User: What surface of Escherichia coli O157:H7 D-ribose pyranase does this 83-residue minibinder cover?

Target: MKKGTVLNSDISSVISRLGHTDTLVVCDAGLPIPKSTTRIDMALTQGVPSFMQVLGVVTNEMQVEAAIIAEEIKHHNPQLHETLLTHLEQLQKHQGNTIEIRYTTHEQFKQQTAESQAVIRSGECSPYANIILCAGVTF

Starting binder: SPSPAEIARDERLAEAFVEKQLRHYAENREEIKEILRQQRGGSDSPEALRAVEAELDQIIANNVRNFREGPEYFAEFFEEQLQ

In silico complex, binder last:
Amino acid sequence: MKKGTVLNSDISSVISRLGHTDTLVVCDAGLPIPKSTTRIDMALTQGVPSFMQVLGVVTNEMQVEAAIIAEEIKHHNPQLHETLLTHLEQLQKHQGNTIEIRYTTHEQFKQQTAESQAVIRSGECSPYANIILCAGVTF
Amino acid sequence: SPSPAEIARDERLAEAFVEKQLRHYAENREEIKEILRQQRGGSDSPEALRAVEAELDQIIANNVRNFREGPEYFAEFFEEQLQ
């Protein structure tokens, strides 16, 4: 479901086709992406755009009801983890809902990306900078 | 735990990729600066241009540090990019 303007046509197309419970991944430069999964590569060069830049564009256009994050981010990338949680809190206030945050192991995270509608790769070069966004409904 | 040989391999991959990345930044610096300038609002004031330079330098330094500090996370990515 689409709720606004998206800068990239591939991202806009995927968001417009999301049904309730569909998922979309935003990932760092290093996450392995299954061959069978639709890849939208936004990386212009390493570090550009950042994970948070891409996430911001996506969540501006998508209703999110849950997010899946690999637990390893807490230890290996704690500053980005804090920034991400702040973003999700601001997002849920904007949406008027509650976003459920679920943690998995990185290995389970990678397995779940195979079921997502697309994987959007950023240029982010810090580790474990990945999120699975679970689509909600708009009213 | 990773073996000393695995650690050494991942560190060698990271250094090879860092060398490739630094060359890429050097060869494409002006194009990358223009991307960053537009992302920051497109100003060409002296202050805006200095901010773009500082941002690019920080991106490069952060990337190199991340690749060197956690090469095992990126090892598959390094292999893909170095083909």

Advisor: Mostly loops. The binder's first helix lies along target Leu44 to Val48, its second meets target Gln46 and Cys125, and its third sets aromatic rings against the target loops around Gly30 and Pro127. All structures and effects here are computed, and none is measured.

User: Briefly, what does Gln81His in the binder do to binding?

Advisor: It has no predicted effect. Either side chain only grazes target Gln46 from the third helix, so the starting design stays.

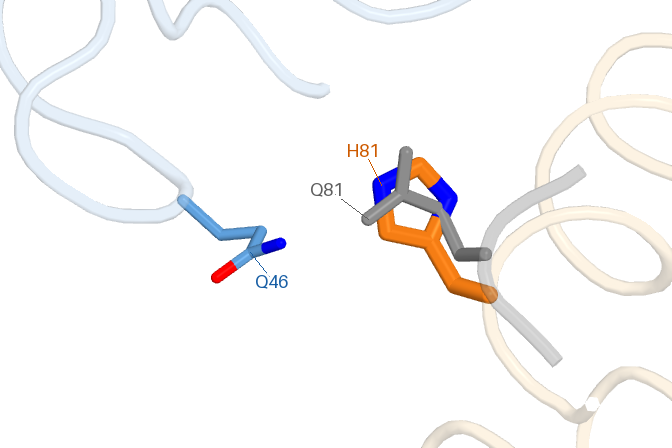
Gln81His beside target Gln46, with the old side chain gray, the new one orange and target residues blue. Dashes in these pictures mark polar contacts in a single prediction; the text follows the consensus of the predictions, so the two can differ.

User: Does Ile32Thr weaken or strengthen binding?

Advisor: Neither; predicted binding is steady. Isoleucine in the first helix rests against target Thr45, which the smaller threonine hardly reaches, suggesting that this contact matters little. The change is not kept.

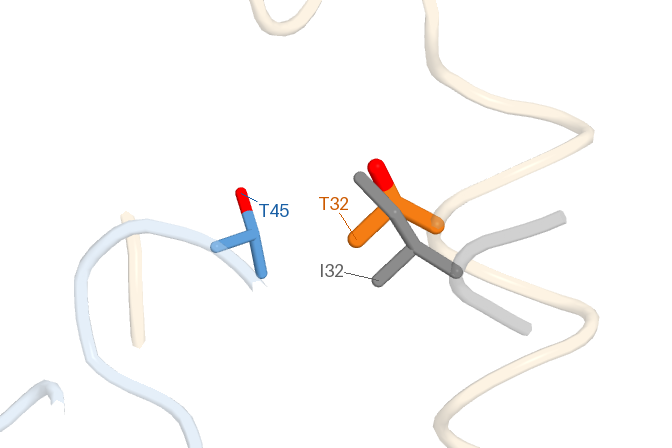
Ile32Thr beside target Thr45.

User: Does Phe67Trp + Gln81Glu loosen or tighten the grip?

Advisor: The modelled grip is essentially unchanged. The larger ring in the second helix keeps target Cys125 and also reaches Gln46, which binder residue 81 still only brushes. Neither change carries forward.

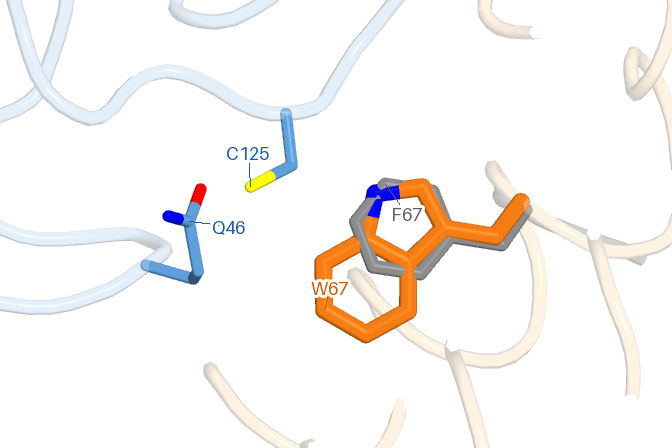
Phe67Trp with target Gln46 and Cys125.

User: Is binding preserved, improved or reduced following Gly70Tyr + Glu76Asp?

Advisor: Improved, in the prediction, making this the best design so far. Glycine in the binder's loop has no lasting contact, whereas tyrosine lies against target His76 and Pro127 and hydrogen-bonds to the histidine. The shorter binder Asp76 largely lets go of target Pro32. The new ring probably explains the gain, though the changes come together.

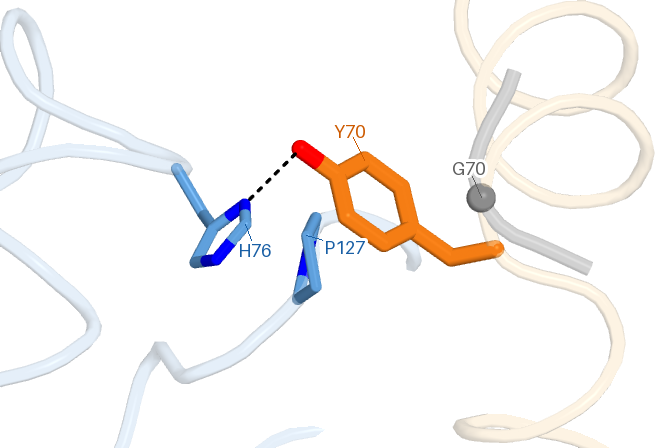
Gly70Tyr with target His76 and Pro127.

User: What about Gln21Glu + Asp57Asn + Phe67Trp + Tyr70His?

Advisor: No effect is predicted, and none is kept. Binder His70 holds target Pro127 but loses His76, while binder Glu21 and Trp67 settle against target Gln46, possibly compensating. Binder residue 57 makes no stable contact either way.

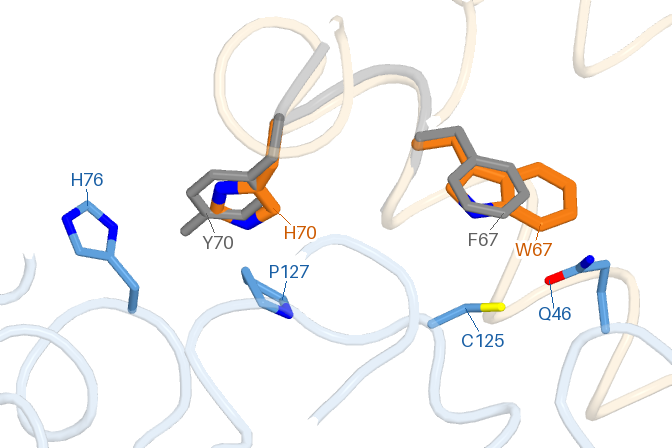
Tyr70His and Phe67Trp with target Gln46, His76, Cys125 and Pro127.

User: Does His24Gln + Ile35Phe weaken or strengthen binding?

Advisor: Neither, as computed, so both are dropped. Binder residue 24 loses its faint touch on target Thr45. Where isoleucine skims target Leu44 and Val48, phenylalanine presses on both and reaches Gly4 and Thr5. Extra contact alone need not improve a design.

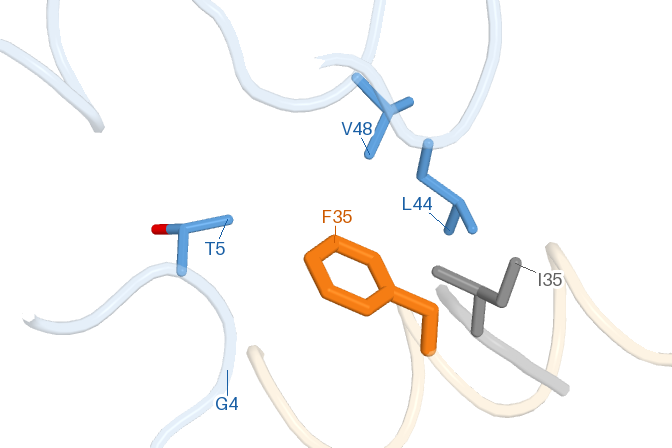
Ile35Phe with target Gly4, Thr5, Leu44 and Val48.

User: How does Ser43Gly + Tyr70Asn affect the grip?

Advisor: It weakens the predicted grip and is discarded. Binder Asn70 keeps target Pro127 but loses His76, and a salt bridge from binder Glu80 to target Arg39 disappears. Binder residue 43 has no steady contact, so the missing ring is the likelier cause, although glycine could also loosen its own loop.

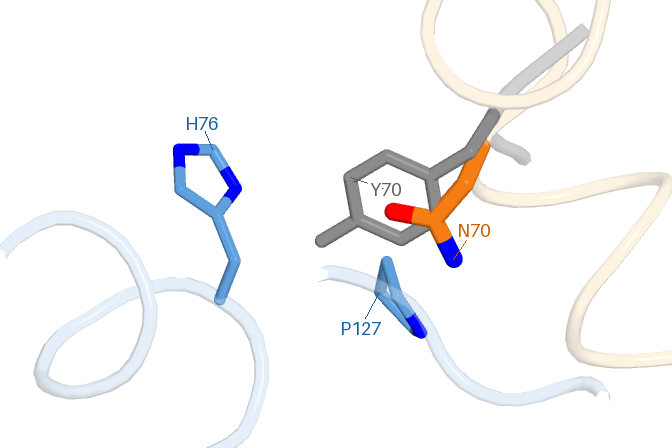
Tyr70Asn with target His76 and Pro127.

User: Is binding preserved, improved or reduced following Ile32Gln + Leu36Phe + Phe74Ile + Glu80Gly?

Advisor: Predicted binding is greatly reduced, and no reliable pose emerges. The variant removes binder Phe74's ring from target Gly30 and Cys125 to Pro127, and binder Glu80's charge from target Arg39 and Arg121. Those losses look costlier than altering the light contacts of binder residues 32 and 36, but no single change can be blamed. None is kept.

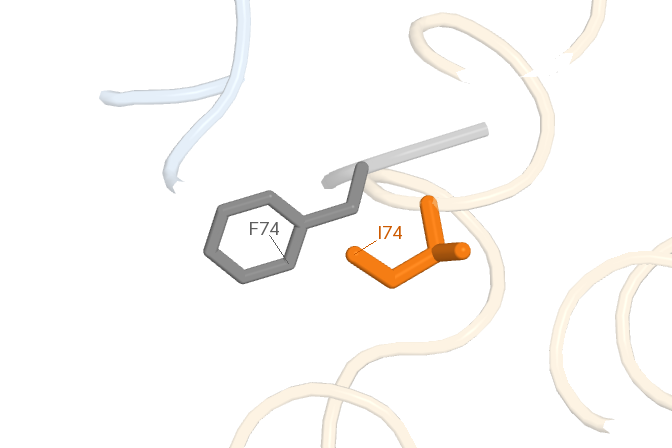
Phe74Ile, with the old binder laid onto the new pose and no target residue near enough to draw.

User: Briefly, Tyr25Gln and binding?

Advisor: A slight predicted improvement, giving the best design so far. Tyrosine's hydrogen bond to the backbone of target Gln46 gives way to glancing contact with Thr45 and Gln46. The contacts do not explain the gain.

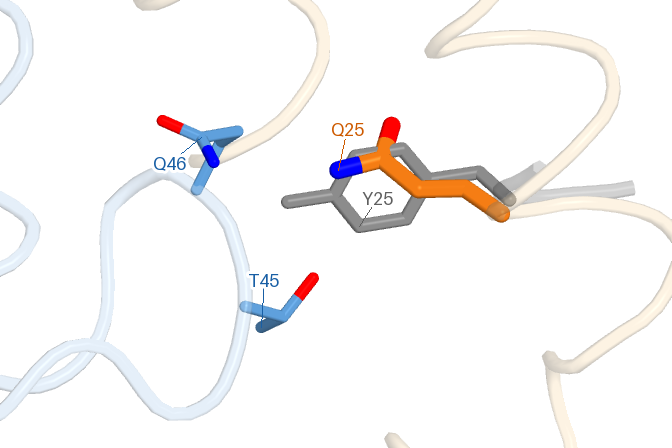
Tyr25Gln with target Thr45 and Gln46.

User: Does Phe67Trp alone weaken or strengthen binding?

Advisor: Neither; modelled binding holds steady. Tryptophan adds target Gln46 to its Cys125 contact, but first-helix packing against target Thr45, Gln46 and Val48 slips, perhaps offsetting it. Phenylalanine stays.

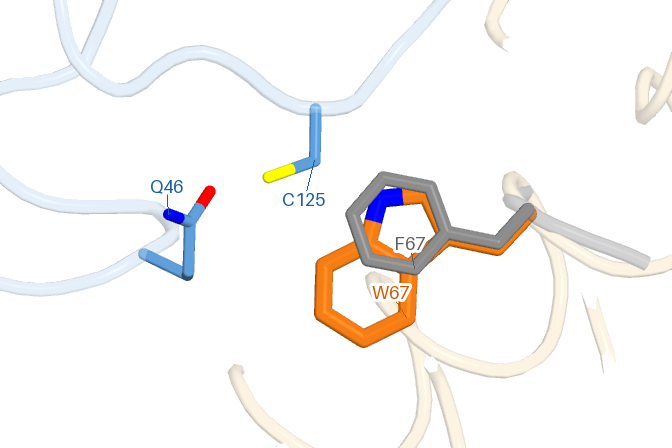
Phe67Trp beside target Gln46 and Cys125.

User: Does Gln25Tyr + Phe67Trp loosen or tighten the grip?

Advisor: The expected grip is about the same. Tyrosine regains its bond to the backbone of target Gln46 and tryptophan reaches that residue, while binder Phe17 and Gln21 lose their hold on it. The pair is not adopted.

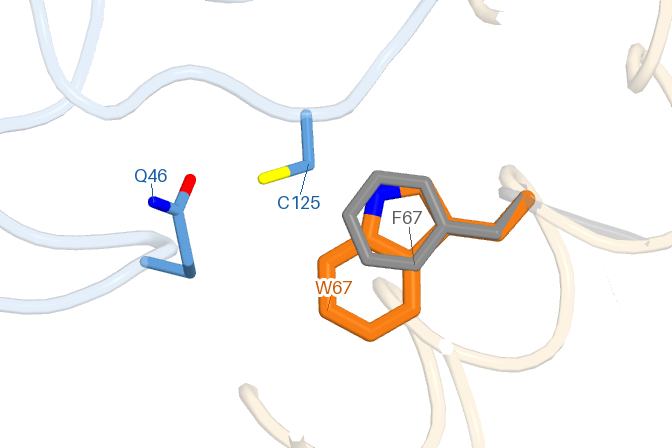
Phe67Trp with target Gln46 and Cys125.

User: Is binding preserved, improved or reduced following Gln25Tyr + Gln39Met + Ala48Val + Phe67Trp?

Advisor: Slightly improved, by prediction, and all four enter the best design so far. Binder Tyr25 and Trp67 repeat their contacts from the previous, neutral variant, which points to the other two changes. Binder Gln39 only skirts target Leu44, Val48 and Gln53, whereas methionine nestles against target Val48. This nonpolar pairing plausibly helps, since the binder's own residue 48 has no steady contact.

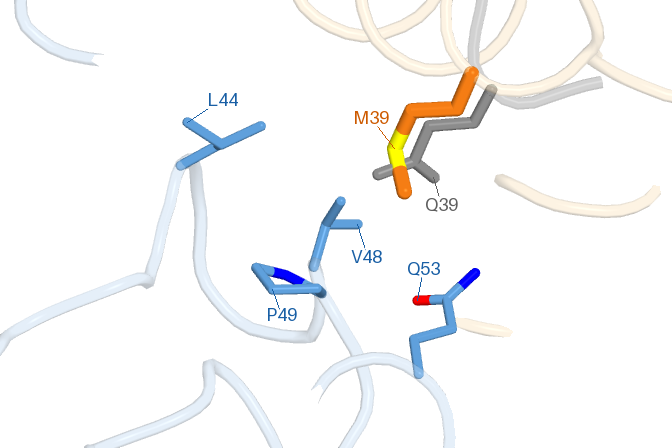
Gln39Met with target Leu44, Val48, Pro49 and Gln53.

User: What does Asp10Trp + Asp44Thr + Tyr70His + Phe74Tyr do to binding?

Advisor: It greatly impairs predicted binding and is dropped. Binder residues 10 and 44 stay off the interface, and binder His70 loses target His76. Binder Tyr74 hydrogen-bonds to the backbone of target Cys125 and Ser126 but gives up phenylalanine's packing against Ser126 and Pro127. Since Tyr70His is tolerated in an earlier combination, the added hydroxyl is the main suspect, perhaps shifting the ring in a snug site.

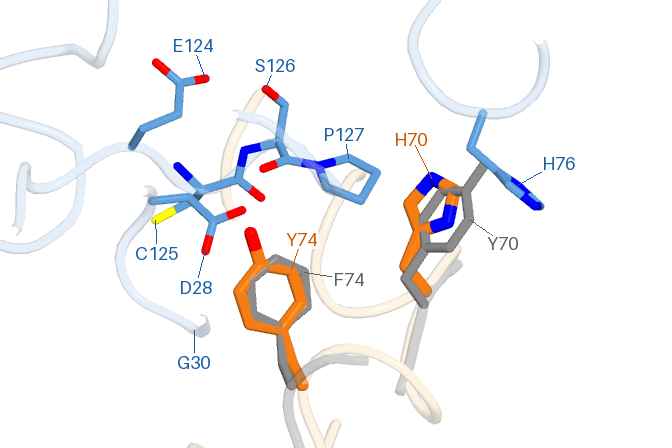
Phe74Tyr and Tyr70His amid target residues including Gly30, His76, Cys125, Ser126 and Pro127.

User: Does Asp44Thr alone weaken or strengthen binding?

Advisor: Neither, in the prediction, and it is not kept. This loop position has no stable target contact before or after, so it is unlikely to explain the preceding drop by itself.

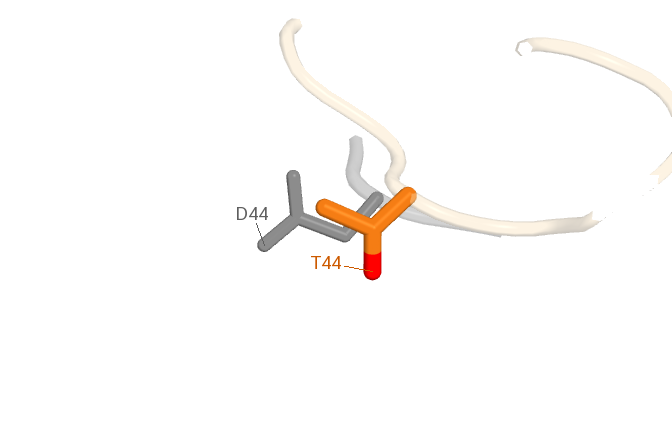
Asp44Thr, with no target residue near enough to draw.

User: How does Tyr70Ile + Glu80Tyr affect the grip?

Advisor: The computed grip is far weaker, so both are rejected. Isoleucine still touches target His76 and Pro127, but lacks tyrosine's ring and hydrogen bonds. Binder Tyr80 forfeits the salt bridges to target Arg39 and Arg121 and finds no replacement. Either loss could contribute.

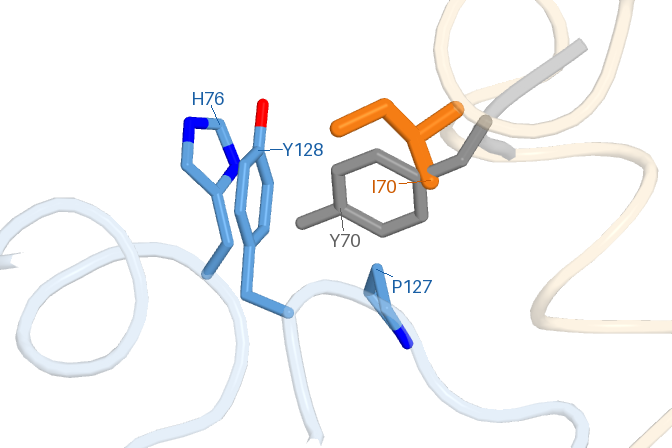
Tyr70Ile with target His76, Pro127 and Tyr128.

User: Is binding preserved, improved or reduced following Ile32Thr + Phe74Gln?

Advisor: Sharply reduced, as predicted, with no trustworthy pose, so neither is kept. Ile32Thr alone is neutral in the starting design, which implicates Phe74Gln. A flexible polar side chain probably cannot replace the flat ring against target Gly30 and Cys125 to Pro127.

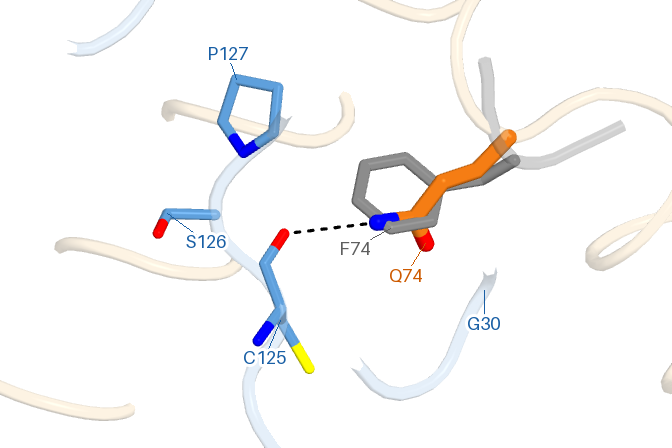
Phe74Gln with target Gly30, Cys125, Ser126 and Pro127.

User: Briefly, Ile7Val + Gln21Glu + Val48Glu + Tyr70Phe and binding?

Advisor: No predicted effect, and nothing carries forward. Binder residues 7 and 48 remain off the interface, and residue 21 still meets target Gln46. Phenylalanine covers target His76 and Pro127 without tyrosine's hydrogen bonds, suggesting that the ring matters more than the hydroxyl.

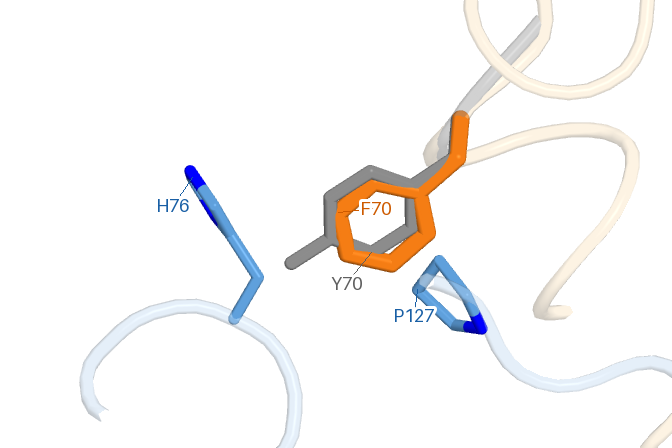
Tyr70Phe with target His76 and Pro127.

User: Which design is best overall?

Advisor: The one carrying Gln39Met + Ala48Val + Phe67Trp + Gly70Tyr + Glu76Asp. It is predicted to bind far better than the start, with a confidently modelled interface.

Final binder: SPSPAEIARDERLAEAFVEKQLRHYAENREEIKEILRQMRGGSDSPEVLRAVEAELDQIIANNVRNWREYPEYFADFFEEQLQ

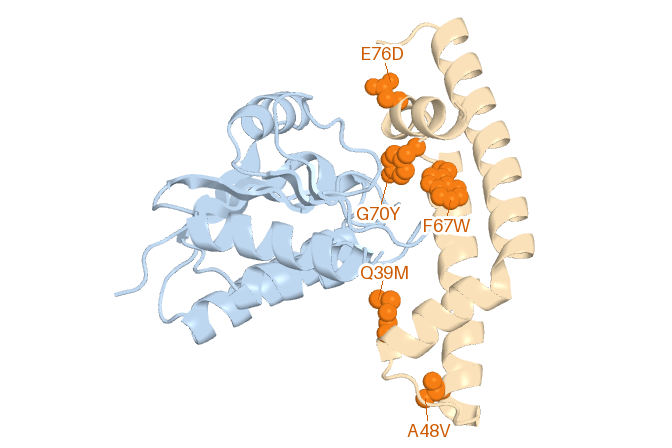
The final complex, with the target pale blue, the binder pale orange and side chains that differ from the start as orange spheres.

User: What does this target want from a binder?

Advisor: The predictions favor aromatic rings around target Pro127. At binder position 70, tyrosine or phenylalanine also reaches target His76. Position 74 appears to need phenylalanine, since every variant replacing it fares far worse, though always alongside other changes. Binder Tyr73 hydrogen-bonds to target Asp28, Asn130 and the Tyr128 backbone, while binder Asn63 and Asn66 bond to the target backbone at Gln46 and Cys125; these three are never varied, so their importance is inferred from contacts.

The predictions also seem to favor an acidic binder residue 80 facing target Arg39 and Arg121 and, more tentatively, methionine at binder position 39 against target Val48. Extra bulk at binder positions 35 or 67 brings no clear benefit by itself. They argue against polar or branched replacements at binder position 74, nonaromatic side chains at 70, and removing the charge at 80.